Scientist: The target is a bacterial TPR repeat-containing protein: MTSISDETHERITDLCAQGDSAAGDGDFEQALKHFKAALALIPEPTRDHQQNTWVRAAIGDMYFQLERFEDCREHFREAVHSPGGLGNPFIHLRLGQCALELGDEARAADELARAYMGGGEELFEGDDAKYLEFIQSRLKPPQDA

The starting minibinder is: QTPQEILQAVKEFAAKGEAVKAKYIFNLLFFNIGFIEDPKEHEEAKRVFEEIFKIAKDKWPGQ

Predicted starting complex, target first:
Amino acid sequence: MTSISDETHERITDLCAQGDSAAGDGDFEQALKHFKAALALIPEPTRDHQQNTWVRAAIGDMYFQLERFEDCREHFREAVHSPGGLGNPFIHLRLGQCALELGDEARAADELARAYMGGGEELFEGDDAKYLEFIQSRLKPPQDA
Amino acid sequence: QTPQEILQAVKEFAAKGEAVKAKYIFNLLFFNIGFIEDPKEHEEAKRVFEEIFKIAKDKWPGQ
């Protein structure tokens, strides 16, 4: 088990700031380059480090924006199994969205329910309406009486 | 970064019409809420998020 030095943490943070700047400009491919450089600085086993959680989520989110849902799912699976990942509503939102896009409705329902319970409807706004519609239809099935 | 600093940044970018940047910062807020361990700070962050959401709905609808 290797702690991350202050210097390495600073380098990771700086690369992520560059990635955030590129992502904010809509340059998702450039953002990916920065975030992947940050990922390369995280020592093995990467799942021991909280930095893996937020760097993997950042990479996964770029893949989500690029509609590369298999890559998105892979990185968010890493994030959810890293410190602080389980129960994070945004991580569960992206896992559920990727699952739905990849045709896994059972996984999508489970993950989107976790996102909905943790973040509410507000978490879903700004994305395609289909994701919120999907989970609301499953959490409150129609009743005749 | 505090939830209030994030709110201010979102307001500034929304006012400039930089919807992509505002949306990205919004997503960062939601991601970072999951790392707030103190329940009172967590609740305050959610309240600030709701204020940001009202602003974002007008400024970054996605189309």

Colleague: The structures and binding changes we discuss are all computed predictions, not measurements.

Scientist: The first mutant is Y24I. The binder's Tyr24 hydrogen-bonds to target Asp20 and lies against Asp20, Ala23 and Gly24. Give me a call: keep, cut, or indifferent?

Colleague: Cut; predicted binding worsens, and the starting design remains the incumbent. The mutant cannot be placed reliably on the target. Branched isoleucine may be a poor substitute for a flat ring lying along the target's helix.

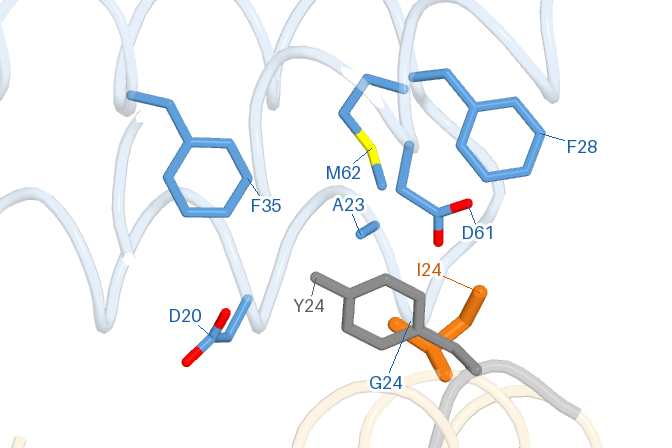
Y24I near target Asp20, Ala23 and Gly24, with the old side chain gray, the new one orange and target residues blue. Dashes in these pictures mark polar contacts in a single prediction; the text goes by what most predictions agree on, which may be fewer bonds.

Scientist: Next is F35V+K57F. Binder Phe35 rests on target Gln50, Thr53 and Gly84, while binder Lys57 grazes target Glu125. Is the pair likely to make the binder stickier?

Colleague: No, it is predicted to be less sticky, so neither replacement stays. The bound arrangement is uncertain. Valine may cover too little of the patch under Phe35, but either replacement could be responsible.

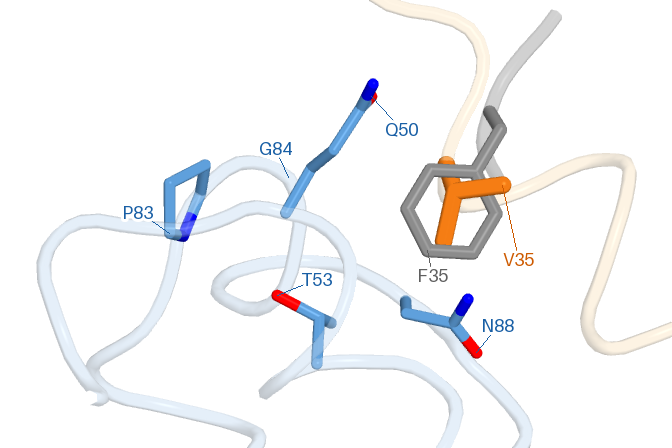
F35V beside target Gln50, Thr53 and Gly84.

Scientist: Y24V+F35V removes both the ring by target Asp20 and the ring by target Gln50. Is that bad news for binding?

Colleague: Yes, very bad news in the prediction, and no trustworthy complex emerges. Short valines probably leave much of the surface beneath the binder's second helix uncovered, though I cannot divide the blame between them.

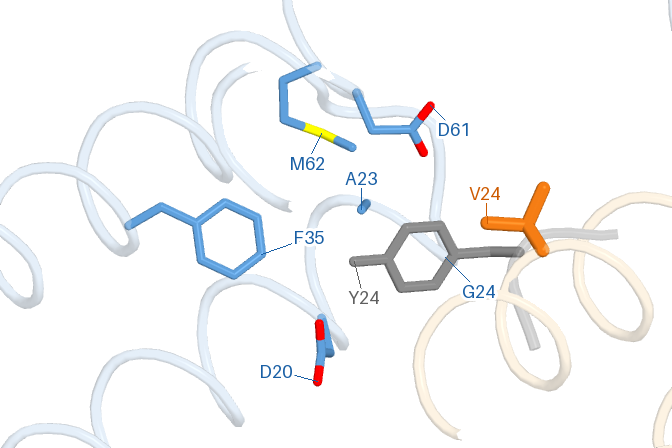
Y24V, laid onto the earlier design's pose, near target Asp20, Ala23 and Gly24.

Scientist: Binder Phe31, also in the second helix, nestles among target Thr53, Trp54, Ala57, Asn88, Phe90 and Ile91, with a backbone hydrogen bond to Asn88. Is binding lower or higher after F31M?

Colleague: Lower, as modelled, and where the methionine sits is unclear. It is hydrophobic but flexible, and a pocket lined with tryptophan and phenylalanine probably prefers a rigid aromatic partner.

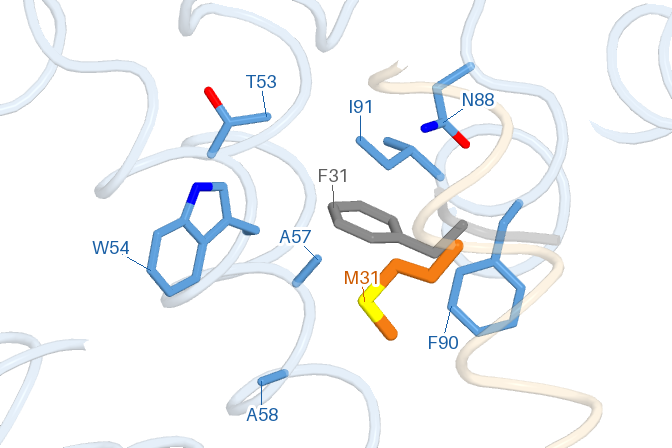
F31M among target Trp54, Ala57, Phe90 and Ile91.

Scientist: In the binder's third helix, Phe53 leans on target Glu122 and Glu125. What is your call on F53L: keep, cut, or indifferent?

Colleague: Indifferent; computed binding is flat, so the incumbent stands. Leucine touches the same glutamates, which suggests that an aromatic ring offers nothing special against this acidic stretch.

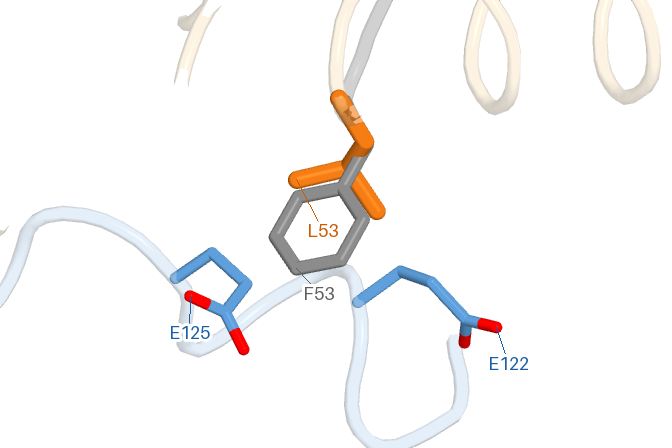
F53L facing target Glu122 and Glu125.

Scientist: F31V returns to the binder ring held between target Trp54, Phe90 and their neighbours. Is it likely to make the binder stickier?

Colleague: No, it is expected to be far less sticky. There is no dependable structure to inspect, but valine is shorter than methionine and less comfortable in a helix. Its larger penalty fits a pocket that needs filling.

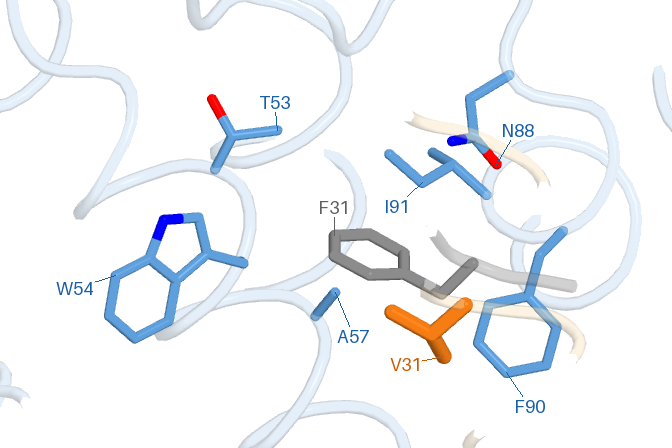
F31V surrounded by target Thr53, Trp54, Asn88 and Phe90.

Scientist: Y24H replaces the binder tyrosine that bonds to target Asp20 and covers Ala23 and Gly24. Is that bad news?

Colleague: No, neither good nor bad for predicted binding, and tyrosine stays. Histidine preserves the hydrogen bond and the packing, while binder Leu28 gains contact with target Asp20. Set beside the isoleucine result, this suggests that a flat ring suits the site.

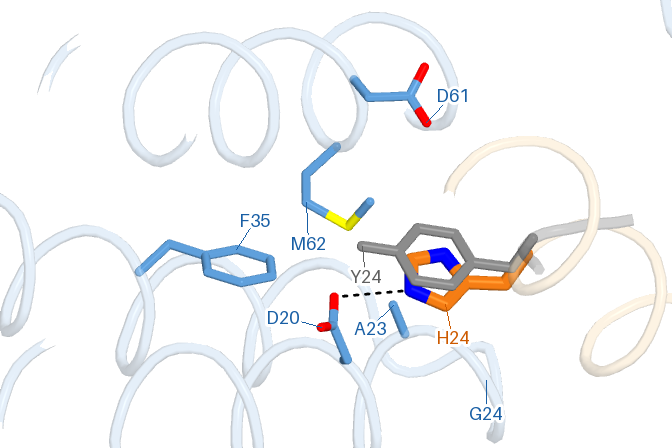
Y24H alongside target Asp20, Ala23 and Gly24.

Scientist: Binder Phe30, in the second helix, presses against target Gly119, Glu122 and Leu123. Is binding lower or higher after F30A?

Colleague: Higher, by the prediction, and this mutant becomes the incumbent. Alanine only brushes target Phe90 and Leu123, but binder Phe49 now reaches that leucine. The bulky ring may have been keeping neighbouring side chains from settling onto the target.

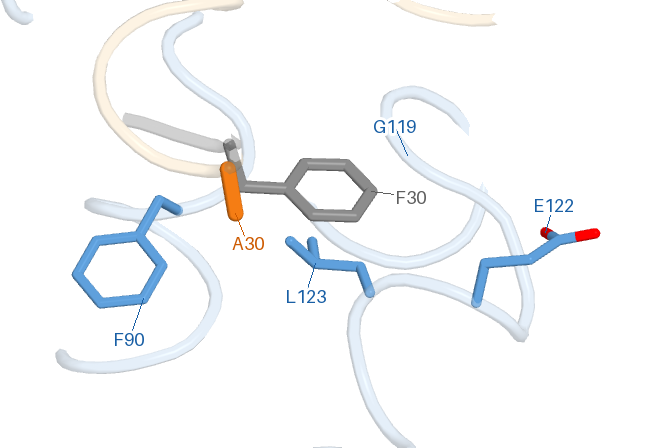
F30A with target Phe90, Gly119, Glu122 and Leu123.

Scientist: With Ala30 in the binder, F53A trims the ring lying on target Glu122 and Glu125. Keep, cut, or indifferent?

Colleague: Keep; predicted binding improves greatly, giving a new incumbent. Alanine still meets both glutamates. Binder Ala56 and Lys57 now rest on target Glu125, and binder Ala30 on target Phe90, although binder Lys23 loses its packing against target Gly126. I infer that a small side chain lets the third helix approach more closely, which the bulkier leucine may not have allowed.

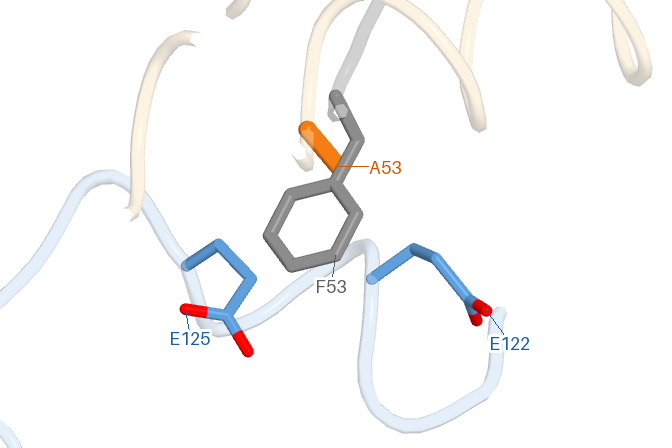
F53A next to target Glu122 and Glu125.

Scientist: In this incumbent, binder Tyr24 bonds to target Asp20 and touches Ala23, Gly24 and also Met62. Is Y24W likely to make the binder stickier?

Colleague: No, it is modelled as less sticky, and is dropped. Tryptophan retains those neighbours and reaches target Asp61, to which binder Asn27 gains a hydrogen bond. Its own hydrogen bond goes to the backbone of target Asp20. The added contacts don't explain the decline, though the double ring may be too large to sit comfortably.

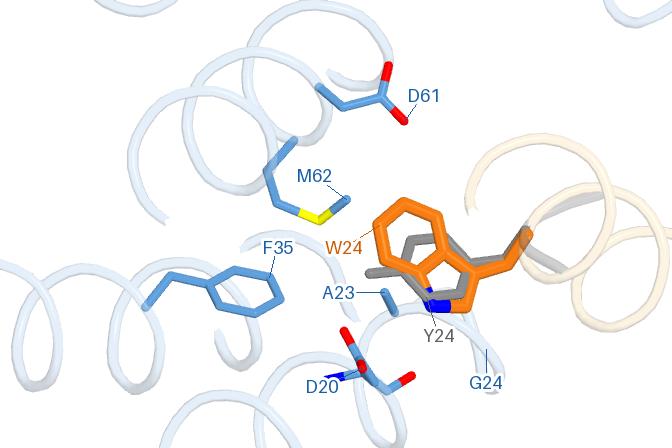
Y24W near target Asp20, Asp61 and Met62.

Scientist: Binder Leu28 makes only glancing contact with target Asp20, as does binder Gly34 with target Asn88. Is L28K+G34P bad news for binding?

Colleague: No, the prediction is good news, and both replacements join the incumbent. Lys28 lies against target Asp20 and forms a salt bridge with it, while Pro34 settles on target Asn88. Binder Phe26 loses contact with target Gly126, and binder Phe35 with target Thr53. Lysine supplies a complementary charge and proline may stiffen the end of the second helix, but neither is tested alone, so neither can take the credit.

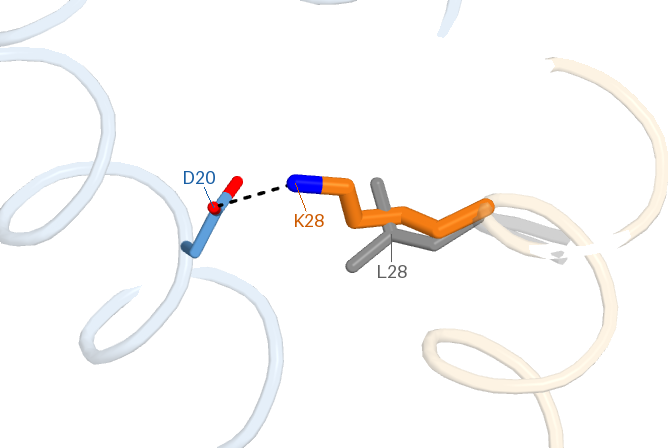
L28K beside target Asp20.

Scientist: Binder Phe35 now rests on just Gln50 and Gly84 of the target. Is binding lower or higher after F35Y?

Colleague: Neither; it is computed to be essentially the same, so phenylalanine stays. Tyrosine hydrogen-bonds to target Asn88 and the Gly84 backbone and still covers that glycine, but leaves Gln50. Binder Ala30 also slips off target Phe90. The new bonds may merely repay the lost packing and the cost of taking a hydroxyl out of water.

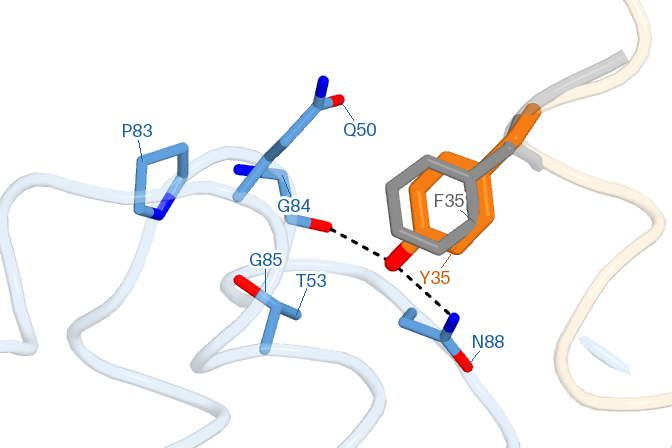
F35Y among target Gln50, Gly84 and Asn88.

Scientist: A53N alters the binder alanine tucked against target Glu122 and Glu125. Give me a call: keep, cut, or indifferent?

Colleague: Cut; modelled binding worsens. Asparagine touches the same glutamates, but binder Ala30 loses target Phe90 and binder Lys23 returns to target Gly126. That reverses part of the shift seen with F53A, supporting the idea that this spot has little room even for a polar side chain.

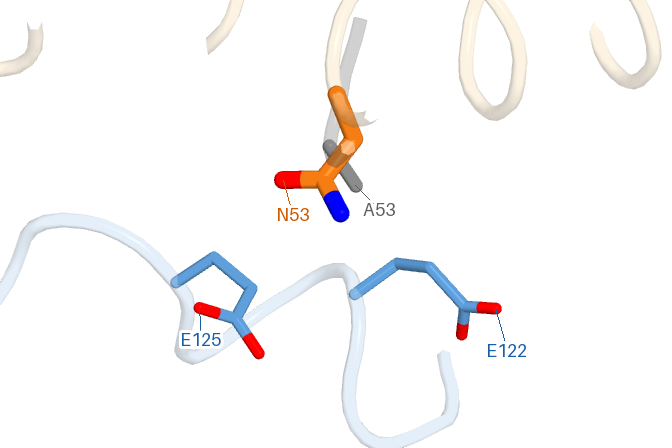
A53N opposite target Glu122 and Glu125.

Scientist: Binder Asn27, in the second helix, sits against target Phe90. Is N27E likely to make the binder stickier?

Colleague: No, predicted binding is about unchanged, and asparagine remains. Glutamate keeps the Phe90 contact and forms a salt bridge with target Arg94, but it also lies near target Asp61 and Asp127, so attraction and repulsion plausibly cancel. Elsewhere, binder Phe26 gains target Glu125 and binder Tyr24 loses target Met62.

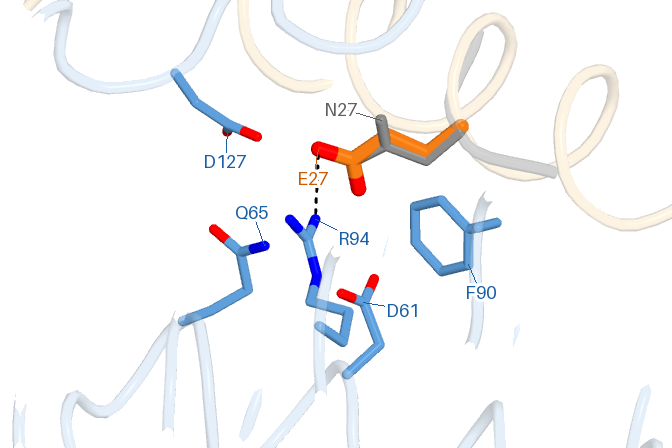
N27E with target Asp61, Phe90, Arg94 and Asp127.

Scientist: Binder Ala56, in the third helix, contacts target Glu125. Is A56L bad news for binding?

Colleague: No, it's good news for computed binding, and leucine enters the incumbent. Yet it only skims target Glu125 and Gly126, and binder Lys23 loses both its hydrogen bond to the target's Gly126 backbone and its salt bridge with target Asp127. The contacts don't account for this gain.

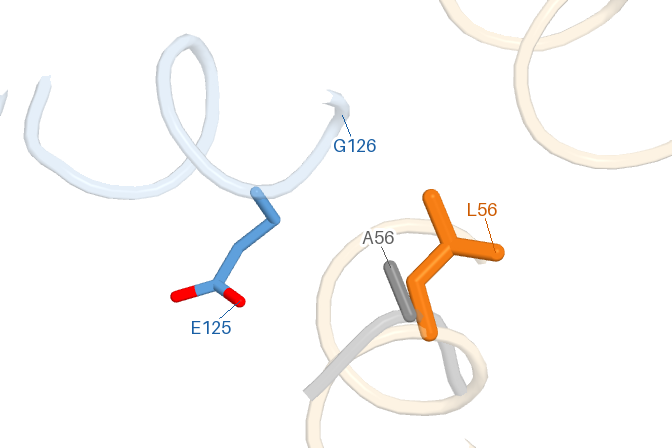
A56L by target Glu125 and Gly126.

Scientist: Binder Tyr24 still hydrogen-bonds to target Asp20 and lies against Asp20, Ala23 and Met62. Is binding lower or higher after Y24F removes its hydroxyl?

Colleague: Neither; the prediction is essentially the same, so tyrosine is retained. Phenylalanine stays on target Asp20 and Ala23, without the hydrogen bond or the Met62 contact. Target Glu125 gains a backbone hydrogen bond with binder Lys57 and loses touch with binder Ala53. The ring seems to matter more than its hydroxyl.

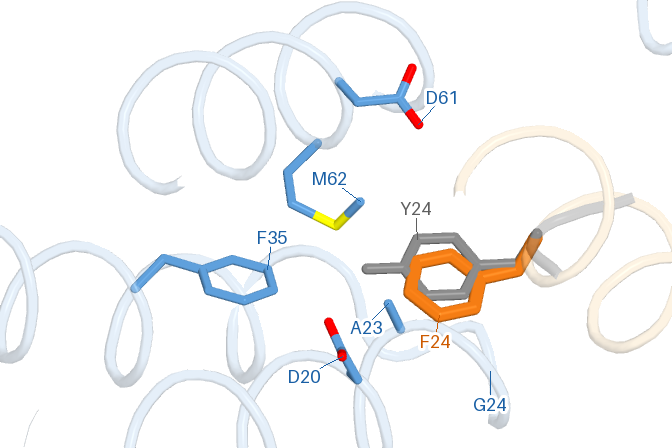
Y24F near target Asp20, Ala23 and Met62.

Scientist: Which design ranks best overall?

Colleague: The incumbent carrying L28K+F30A+G34P+F53A+A56L, which has a confidently modelled interface and is predicted to bind far better than the start. Its sequence is: QTPQEILQAVKEFAAKGEAVKAKYIFNKLAFNIPFIEDPKEHEEAKRVFEEIAKILKDKWPGQ

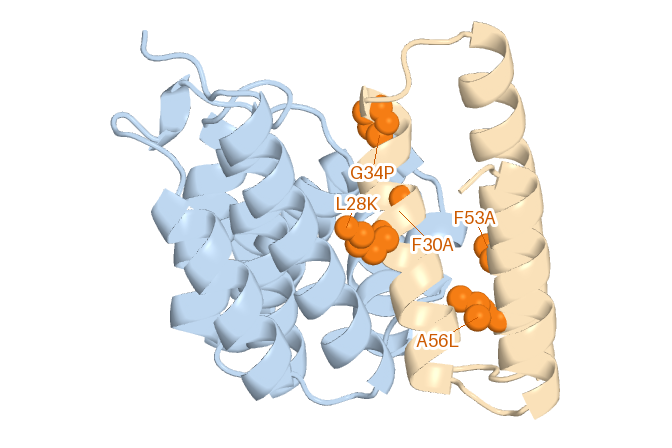
The whole final complex, with the target pale blue, the binder pale orange and side chains that differ from the start as orange spheres.

Scientist: What does this target want from a binder?

Colleague: The predictions favor aromatic anchors on the binder's second helix. Phe31 fills the pocket around target Trp54, Phe90 and Ile91, and position 24 needs a single ring by target Asp20 and Ala23, with tyrosine, histidine and phenylalanine faring alike. Phenylalanine or tyrosine serves at binder position 35, near target Gly84.

They also favor alanine at binder positions 30 and 53, apparently letting Phe49 and the rest of the third helix settle against the target from Glu122 to Glu125. Binder Lys28, facing target Asp20, and binder Pro34 are favored as a pair, and Leu56 is favored for unclear reasons.

On the binder, they argue against methionine or valine at 31, branched aliphatic side chains or tryptophan at 24, phenylalanine at 30, and anything tried that is larger than alanine at 53. Valine at 35 is suspect, though it appears only in combinations. An added hydrogen bond or salt bridge is not expected to help much when it costs packing or brings like charges together.